An antibody Fv against Pcc1, substitution by substitution

The starting design was an antibody Fv set against the helices and strands of transcription factor Pcc1 from a Desulfurococcaceae archaeon.

Target: MRLGITYRVRADSSVLNALHRALVPEILSLPSTCTGEVSTTQSDLVILVECSSLSKLRAVNNNLIGLVILLLRIVGELSNDRDST

Starting design: VH: DVQLQESGPSLVKPSQTLSLTCSVTGDNENSPVESWIRKFPGNRLEYMGFVLNDGTAIYNPSLKSRISITRDTSKNQYYLDLNSVTTEDTATYYCANGALVYWGQGTLVTVSA VL: DIVLTQSPATLSVTPGNSVSLSCRASQSIYDALHWYQQKSHESPRLLIKYVSNRLSGIPSRFSGSGSGTDFTLSINSVETEDFGMYFCQQTFDILKTFGGGTKLEIK

Computed backbone of the complex, before any changes:
């Protein structure tokens, strides 16, 4: 069984580039039964993940969602200091 | 164990629509993303676009007005339609998963009068 | 559009010698660069993802390096089974693009 999930994050291009760079190591560390990719457009970051089982996809999903939320929070705090001008 | 295979006509006349089918067999699974790629004479590869599970498709802008990629999840089949073909559309057409790890064997389509 | 320019177009080598294949991107793609091999009458085969990460089953004589805009695929001690086409491909943009390819042929 092959199961997949797509994440789509909309943000400014600088935020998307930072997320892209931070997420590549997570894609490279996926279990051997999973494949993944991260890519960007001008307004979106897209993460694709396919796994051979629901249990593996769920574990990967939990890890990726947690990391994306953490990274968005860190980047948002840095941007807020600049955007307050 | 997952296999992809392209099928369709090997010869199409100019101005007609090129229609190909990608069949996924093996583990009877639904792939979340299916892509189409073509290889021209002279060995240039072109990513044509992909379709998601929900039917959302994203296309190469060079093909936007002529291309349609769709799916039938009940049959594990994915479809490429390319309208108004010319001899420049002669190529070997491949289907593949979203990460381009699993590829079909390819089917040569010749466009000639 | 992110253009990938591969050089040389053709590379003739005697088995046992080593080669390097170049891929240059029209803009920074960081490390989102991958390498494929395609032998005659076969489908493309992913060799290396994200610059330097060999897929399982790919011989260690294949290695990749680079970052940003300049990338290299190296093949140490070329074997007769290695002859064919080699393509680079980027995934920084959702609309993936391929390089023009390098043909590796026997000298």

All structures and binding effects described here were computed, and none was measured. Numbering runs sequentially along each chain, without an antibody numbering scheme.

Light-chain Phe92 and Ile94, in CDR-L3, made backbone hydrogen bonds with target strand residue Thr40, while light-chain Lys96 formed a salt bridge with target Glu37. Light-chain Tyr50 rested on the target's helical Val24, Ile27 and Leu28. Heavy-chain Ser31 and Asn97 hydrogen-bonded to target Glu50. Each step was compared with the parent, the best design up to that point.

The first step combined heavy-chain A99R in CDR-H3 with light-chain D31Y in CDR-L1. Ala99 had grazed target Thr35 and Glu37, and Asp31 had grazed target Val24. Predicted binding was weaker, and the parent stayed. The variant could not be placed reliably, so crowding by either larger side chain was only a guess.

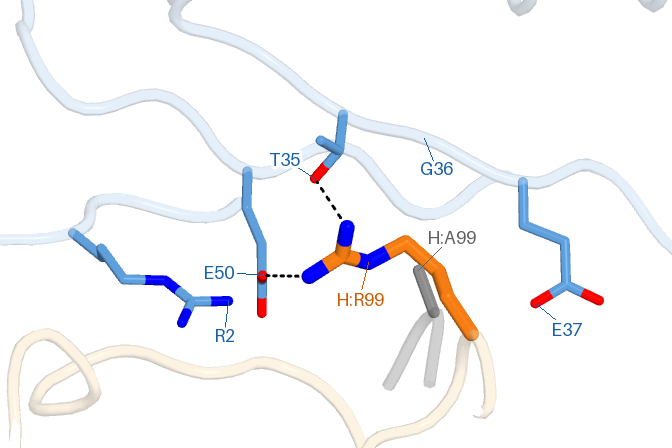
Heavy-chain A99R with target Arg2, Thr35, Gly36, Glu37 and Glu50, showing the old side chain in gray, the new in orange and target residues in blue. In every panel, a dashed line is a polar contact in that particular model; the discussion ignores those that don't recur across predictions.

Heavy-chain D27K/S31T altered CDR-H1, where Asp27 had brushed target Met1 and Ser31 had hydrogen-bonded to target Glu50. The pair was computed to be unfavorable and was dropped. No dependable pose emerged to show whether the charge reversal or threonine's extra methyl group mattered.

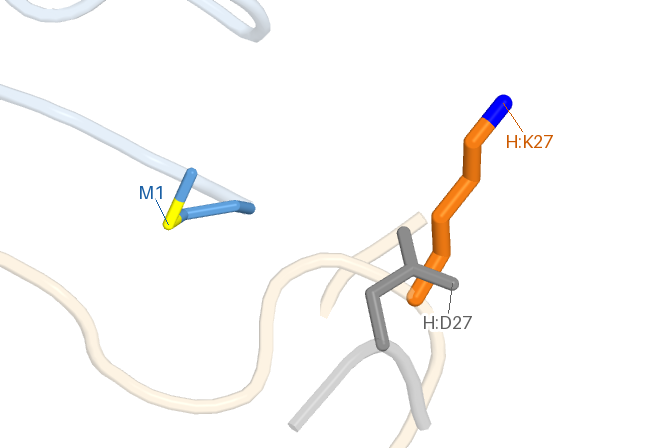
Heavy-chain D27K beside target Met1.

Light-chain N53I/T91R replaced a CDR-L2 asparagine lying against target Leu28 and a CDR-L3 threonine lying against target Glu37. Predicted binding became much weaker, so the parent was retained. The pose was uncertain. Arginine might have complemented the glutamate, but perhaps lacked room at position 91; the isoleucine could also have been responsible.

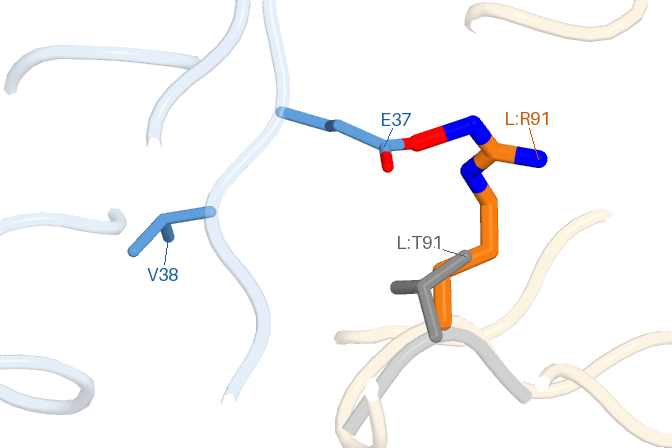
Light-chain T91R with target Glu37 and Val38.

In light-chain Y30N/D93R, the outgoing CDR-L1 tyrosine had leaned on target Arg21, and the CDR-L3 aspartate had only skimmed target Ser39 and Thr40. This step was computed to be favorable and supplied the new parent. Asn30 still met Arg21 and added hydrogen bonds to target Asn17 and His20. Arg93 hydrogen-bonded to Thr40 and the backbone of target Thr41. A compact amide plausibly suited the polar helix surface, and arginine had the reach for the strand's end, but their contributions were not separated.

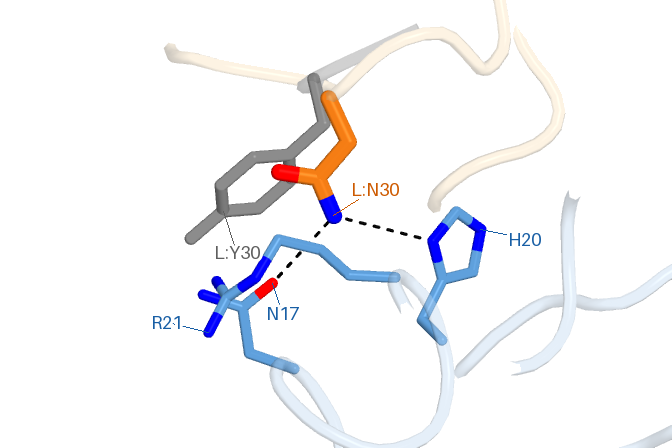
Light-chain Y30N with target Asn17, His20 and Arg21.

Heavy-chain I58R, in CDR-H2, came with light-chain R93S. Ile58 had made no lasting target contact, whereas Arg93 had bonded to target Thr40 and Thr41. Predicted binding was about the same, and the parent stood. Ser93 only brushed target Ser39 and Thr40, and Arg58 sat near the like charge of target Arg8. Tolerance of both suggested that the Arg93 hydrogen bonds were not essential.

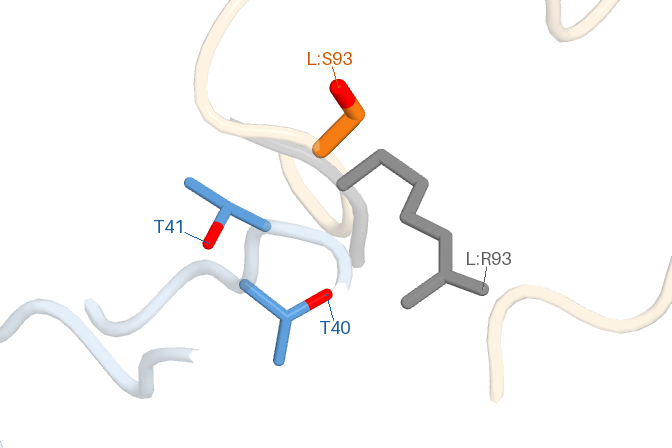
Light-chain R93S with target Thr40 and Thr41.

Heavy-chain G98R put a side chain on a CDR-H3 glycine that had scarcely reached target Glu37 and Leu48. Predicted binding was much stronger, and the variant became the parent. Arg98 formed salt bridges with target Glu37 and Glu50 and lay against Leu48. Arginine probably fitted because its charged tip answered the acidic patch while its hydrocarbon stem covered the leucine. The pose also shifted: light-chain Asn30 and Phe92 gained contacts with target Asn17, while heavy-chain Ser31 lost its bond to Glu50.

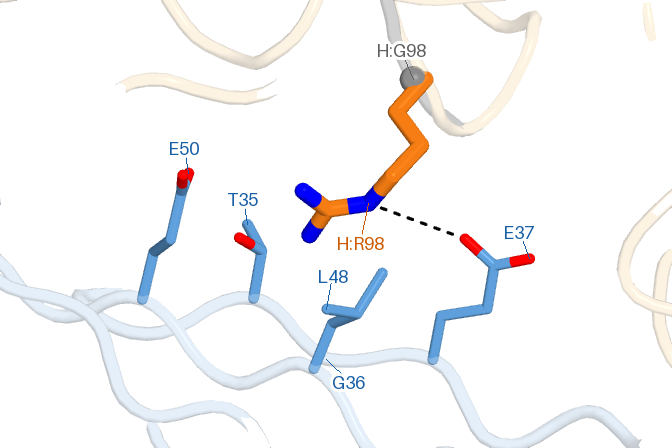
Heavy-chain G98R with target Thr35, Gly36, Glu37, Leu48 and Glu50, the old binder laid onto the new pose.

Heavy-chain P32N exchanged a CDR-H1 proline that now only grazed target Glu50. The substitution was computed to be roughly neutral and was not kept. Asn32 just reached target Arg2, apparently trading one marginal contact for another.

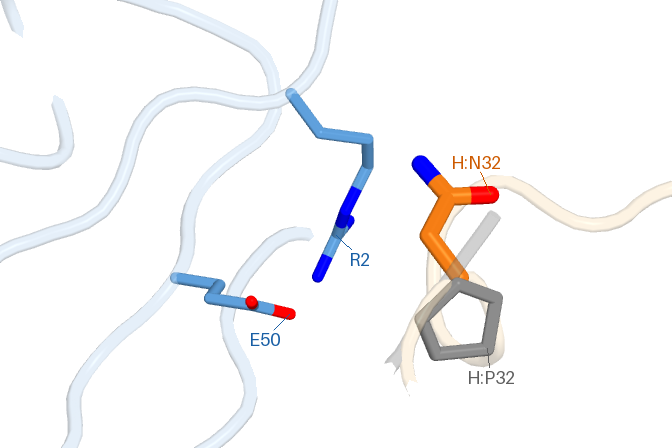
Heavy-chain P32N with target Arg2 and Glu50.

Heavy-chain N28S/P32N paired that same proline substitution with one at Asn28, which had no persistent target contact. Again predicted binding hardly moved, leaving the parent in place. Ser28 brushed target Arg2, Asn32 settled against it, and heavy-chain Glu29 met target Ser52. Extra contact along this edge seemed to be worth little.

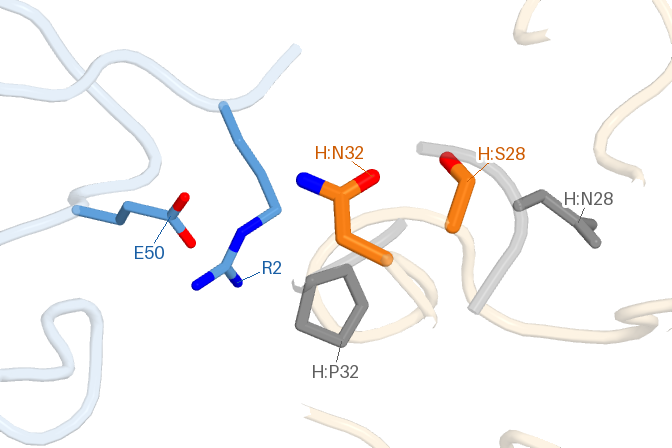
Heavy-chain N28S/P32N with target Arg2 and Glu50.

Heavy-chain N30Q lengthened a CDR-H1 side chain that had rested on target Arg2. The computed effect was negligible, and Asn30 stayed. Gln30 skimmed target Arg2, Ser32, Thr33 and Thr35, suggesting that the longer amide found no firm partner.

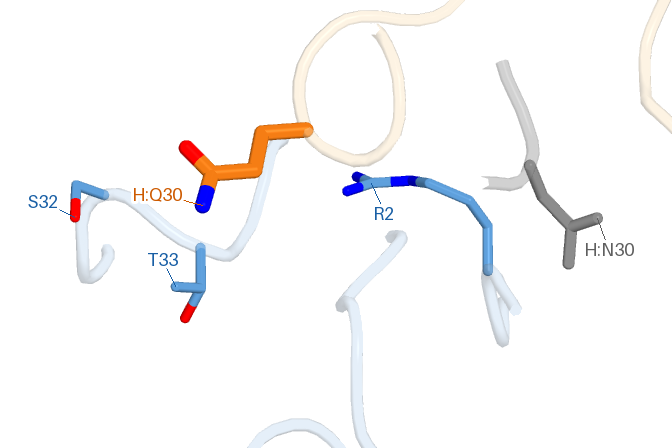
Heavy-chain N30Q with target Arg2, Ser32 and Thr33, the old binder laid onto the new pose.

Light-chain I94L/K96F changed CDR-L3, where Ile94 had paired its backbone with target Thr40 and touched target Val46, and Lys96 had formed a salt bridge with target Glu37. With predicted binding weaker, the pair was set aside. Leu94 kept its predecessor's contacts and added target Ser39 and Thr41. Phe96 lay against Glu37 and Ser39 but offered no charge, and heavy-chain Arg98 lost its bridge to target Glu50. Lost charge pairing was the likelier cause, although neither substitution was tested alone.

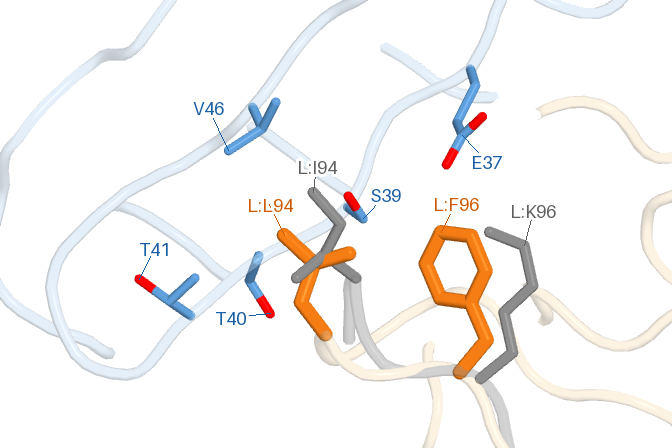
Light-chain I94L/K96F with target Glu37, Ser39, Thr40, Thr41 and Val46.

Heavy-chain N30H and light-chain K96R replaced, respectively, the asparagine on target Arg2 and the lysine paired with target Glu37. Predicted binding was essentially unchanged, so neither was carried forward. His30 hydrogen-bonded to Arg2 through its backbone, and Arg96 preserved the salt bridge. Set beside the phenylalanine variant, this suggested that positive charge mattered more at position 96 than exact shape.

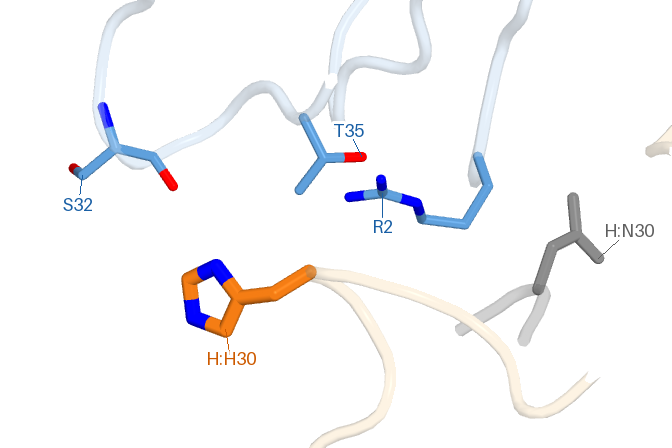
Heavy-chain N30H with target Arg2, Ser32 and Thr35, the old binder laid onto the new pose.

The next step joined heavy-chain R98L to light-chain K49D. Arg98 had engaged target Glu37, Glu50 and Leu48, while the framework Lys49 had no steady contact in this parent. The combination was computed to be strongly unfavorable and was discarded. No reliable pose was found. Leucine could not form salt bridges, a likely explanation given the G98R result, though the light-chain charge reversal may have contributed.

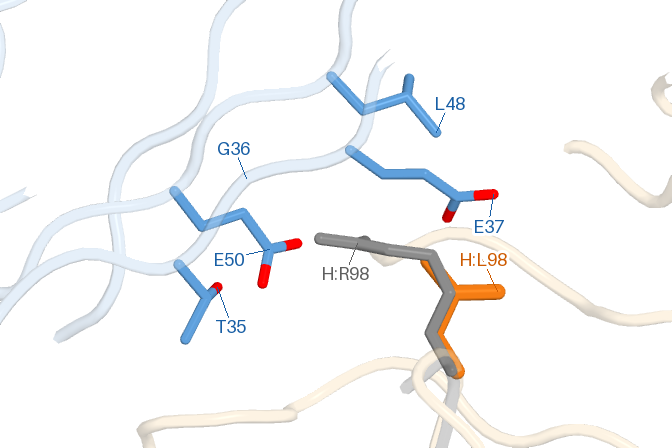
Heavy-chain R98L with target Thr35, Gly36, Glu37, Leu48 and Glu50.

Heavy-chain A99Q/L100G changed neighboring CDR-H3 residues, neither in sustained contact with the target. Predicted binding was stronger, making this the new parent. Gln99 lay against target Thr35, and Gly100 remained out of contact. Heavy-chain Pro32 gained contact with target Arg2 and light-chain Lys49 with target Leu28, while light-chain Phe92 left target Asn17. Glutamine may have suited the polar threonine, or glycine may have let the loop settle; the pairing left this open.

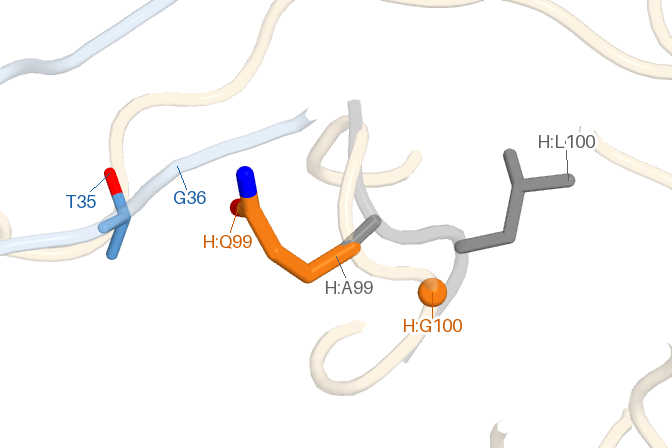
Heavy-chain A99Q/L100G with target Thr35 and Gly36.

Light-chain F92H altered the CDR-L3 ring that lay against target His20 and Thr40, at a position whose backbone also bonded to Thr40. The substitution was computed to be unfavorable, and Phe92 stayed. His92 retained those contacts and added hydrogen bonds to target Asn17 and Thr40, so the contacts alone did not explain the loss. Possibly the new bonds failed to repay the cost of taking a polar ring out of water.

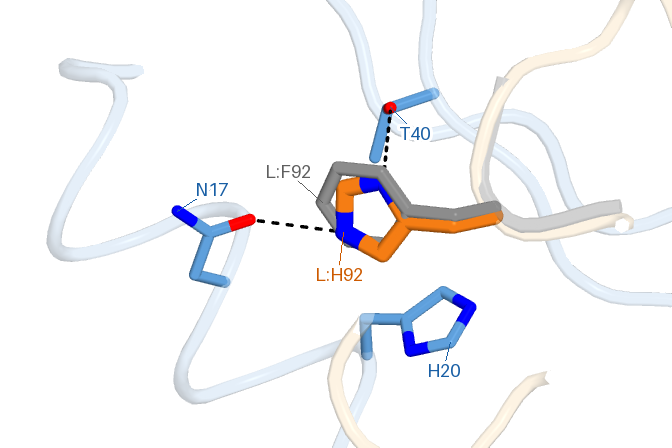
Light-chain F92H with target Asn17, His20 and Thr40.

Light-chain T91S removed a methyl group from a residue now only grazing target Val38 and Ser39. It made little difference to predicted binding, and the parent remained. Ser91 made the same faint contacts, so the methyl appeared dispensable. Elsewhere, light-chain Phe92 regained target Asn17 and heavy-chain Gln99 lost target Thr35.

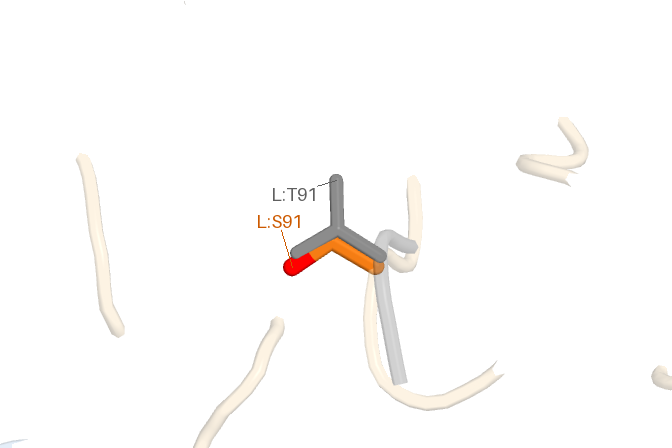
Light-chain T91S, with no target residue close enough to be drawn.

The best design overall carried heavy-chain G98R/A99Q/L100G and light-chain Y30N/D93R. Its predicted binding was much stronger than that of the start, and its interface was modelled with confidence. In that model, heavy-chain Arg98 bridged to target Glu37 and covered Leu48, while target Glu50 took a hydrogen bond from heavy-chain Asn53 and lay near the like charge of heavy-chain Glu34.

Final design: VH: DVQLQESGPSLVKPSQTLSLTCSVTGDNENSPVESWIRKFPGNRLEYMGFVLNDGTAIYNPSLKSRISITRDTSKNQYYLDLNSVTTEDTATYYCANRQGVYWGQGTLVTVSA VL: DIVLTQSPATLSVTPGNSVSLSCRASQSINDALHWYQQKSHESPRLLIKYVSNRLSGIPSRFSGSGSGTDFTLSINSVETEDFGMYFCQQTFRILKTFGGGTKLEIK

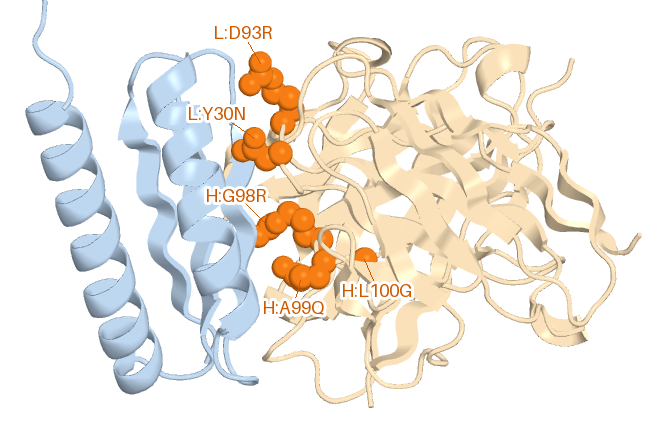
The whole final complex, with the target pale blue, the binder pale orange and side chains that differ from the start as orange spheres.

Above all, the predictions favored positive charge facing the target's acidic strand surface around Glu37 and Glu50: arginine at heavy-chain 98, the only gain traced to a single substitution, and lysine or arginine at light-chain 96. They favored phenylalanine over histidine at light-chain 92, within a loop whose backbone paired with target Thr40. Light-chain Tyr50 covered target Val24 and Leu28 but was never varied. Light-chain Asn30 with Arg93, and heavy-chain Gln99 with Gly100, were favored as pairs, bringing polar side chains to the target's helix and strands.

The predictions argued against nonpolar replacements at heavy-chain 98 or light-chain 96, and against arginine at heavy-chain 99 or light-chain 91, though each was seen only alongside another substitution. They offered no gain from the CDR-H1 substitutions tried near target Arg2, and extra contacts alone were no guarantee of stronger predicted binding.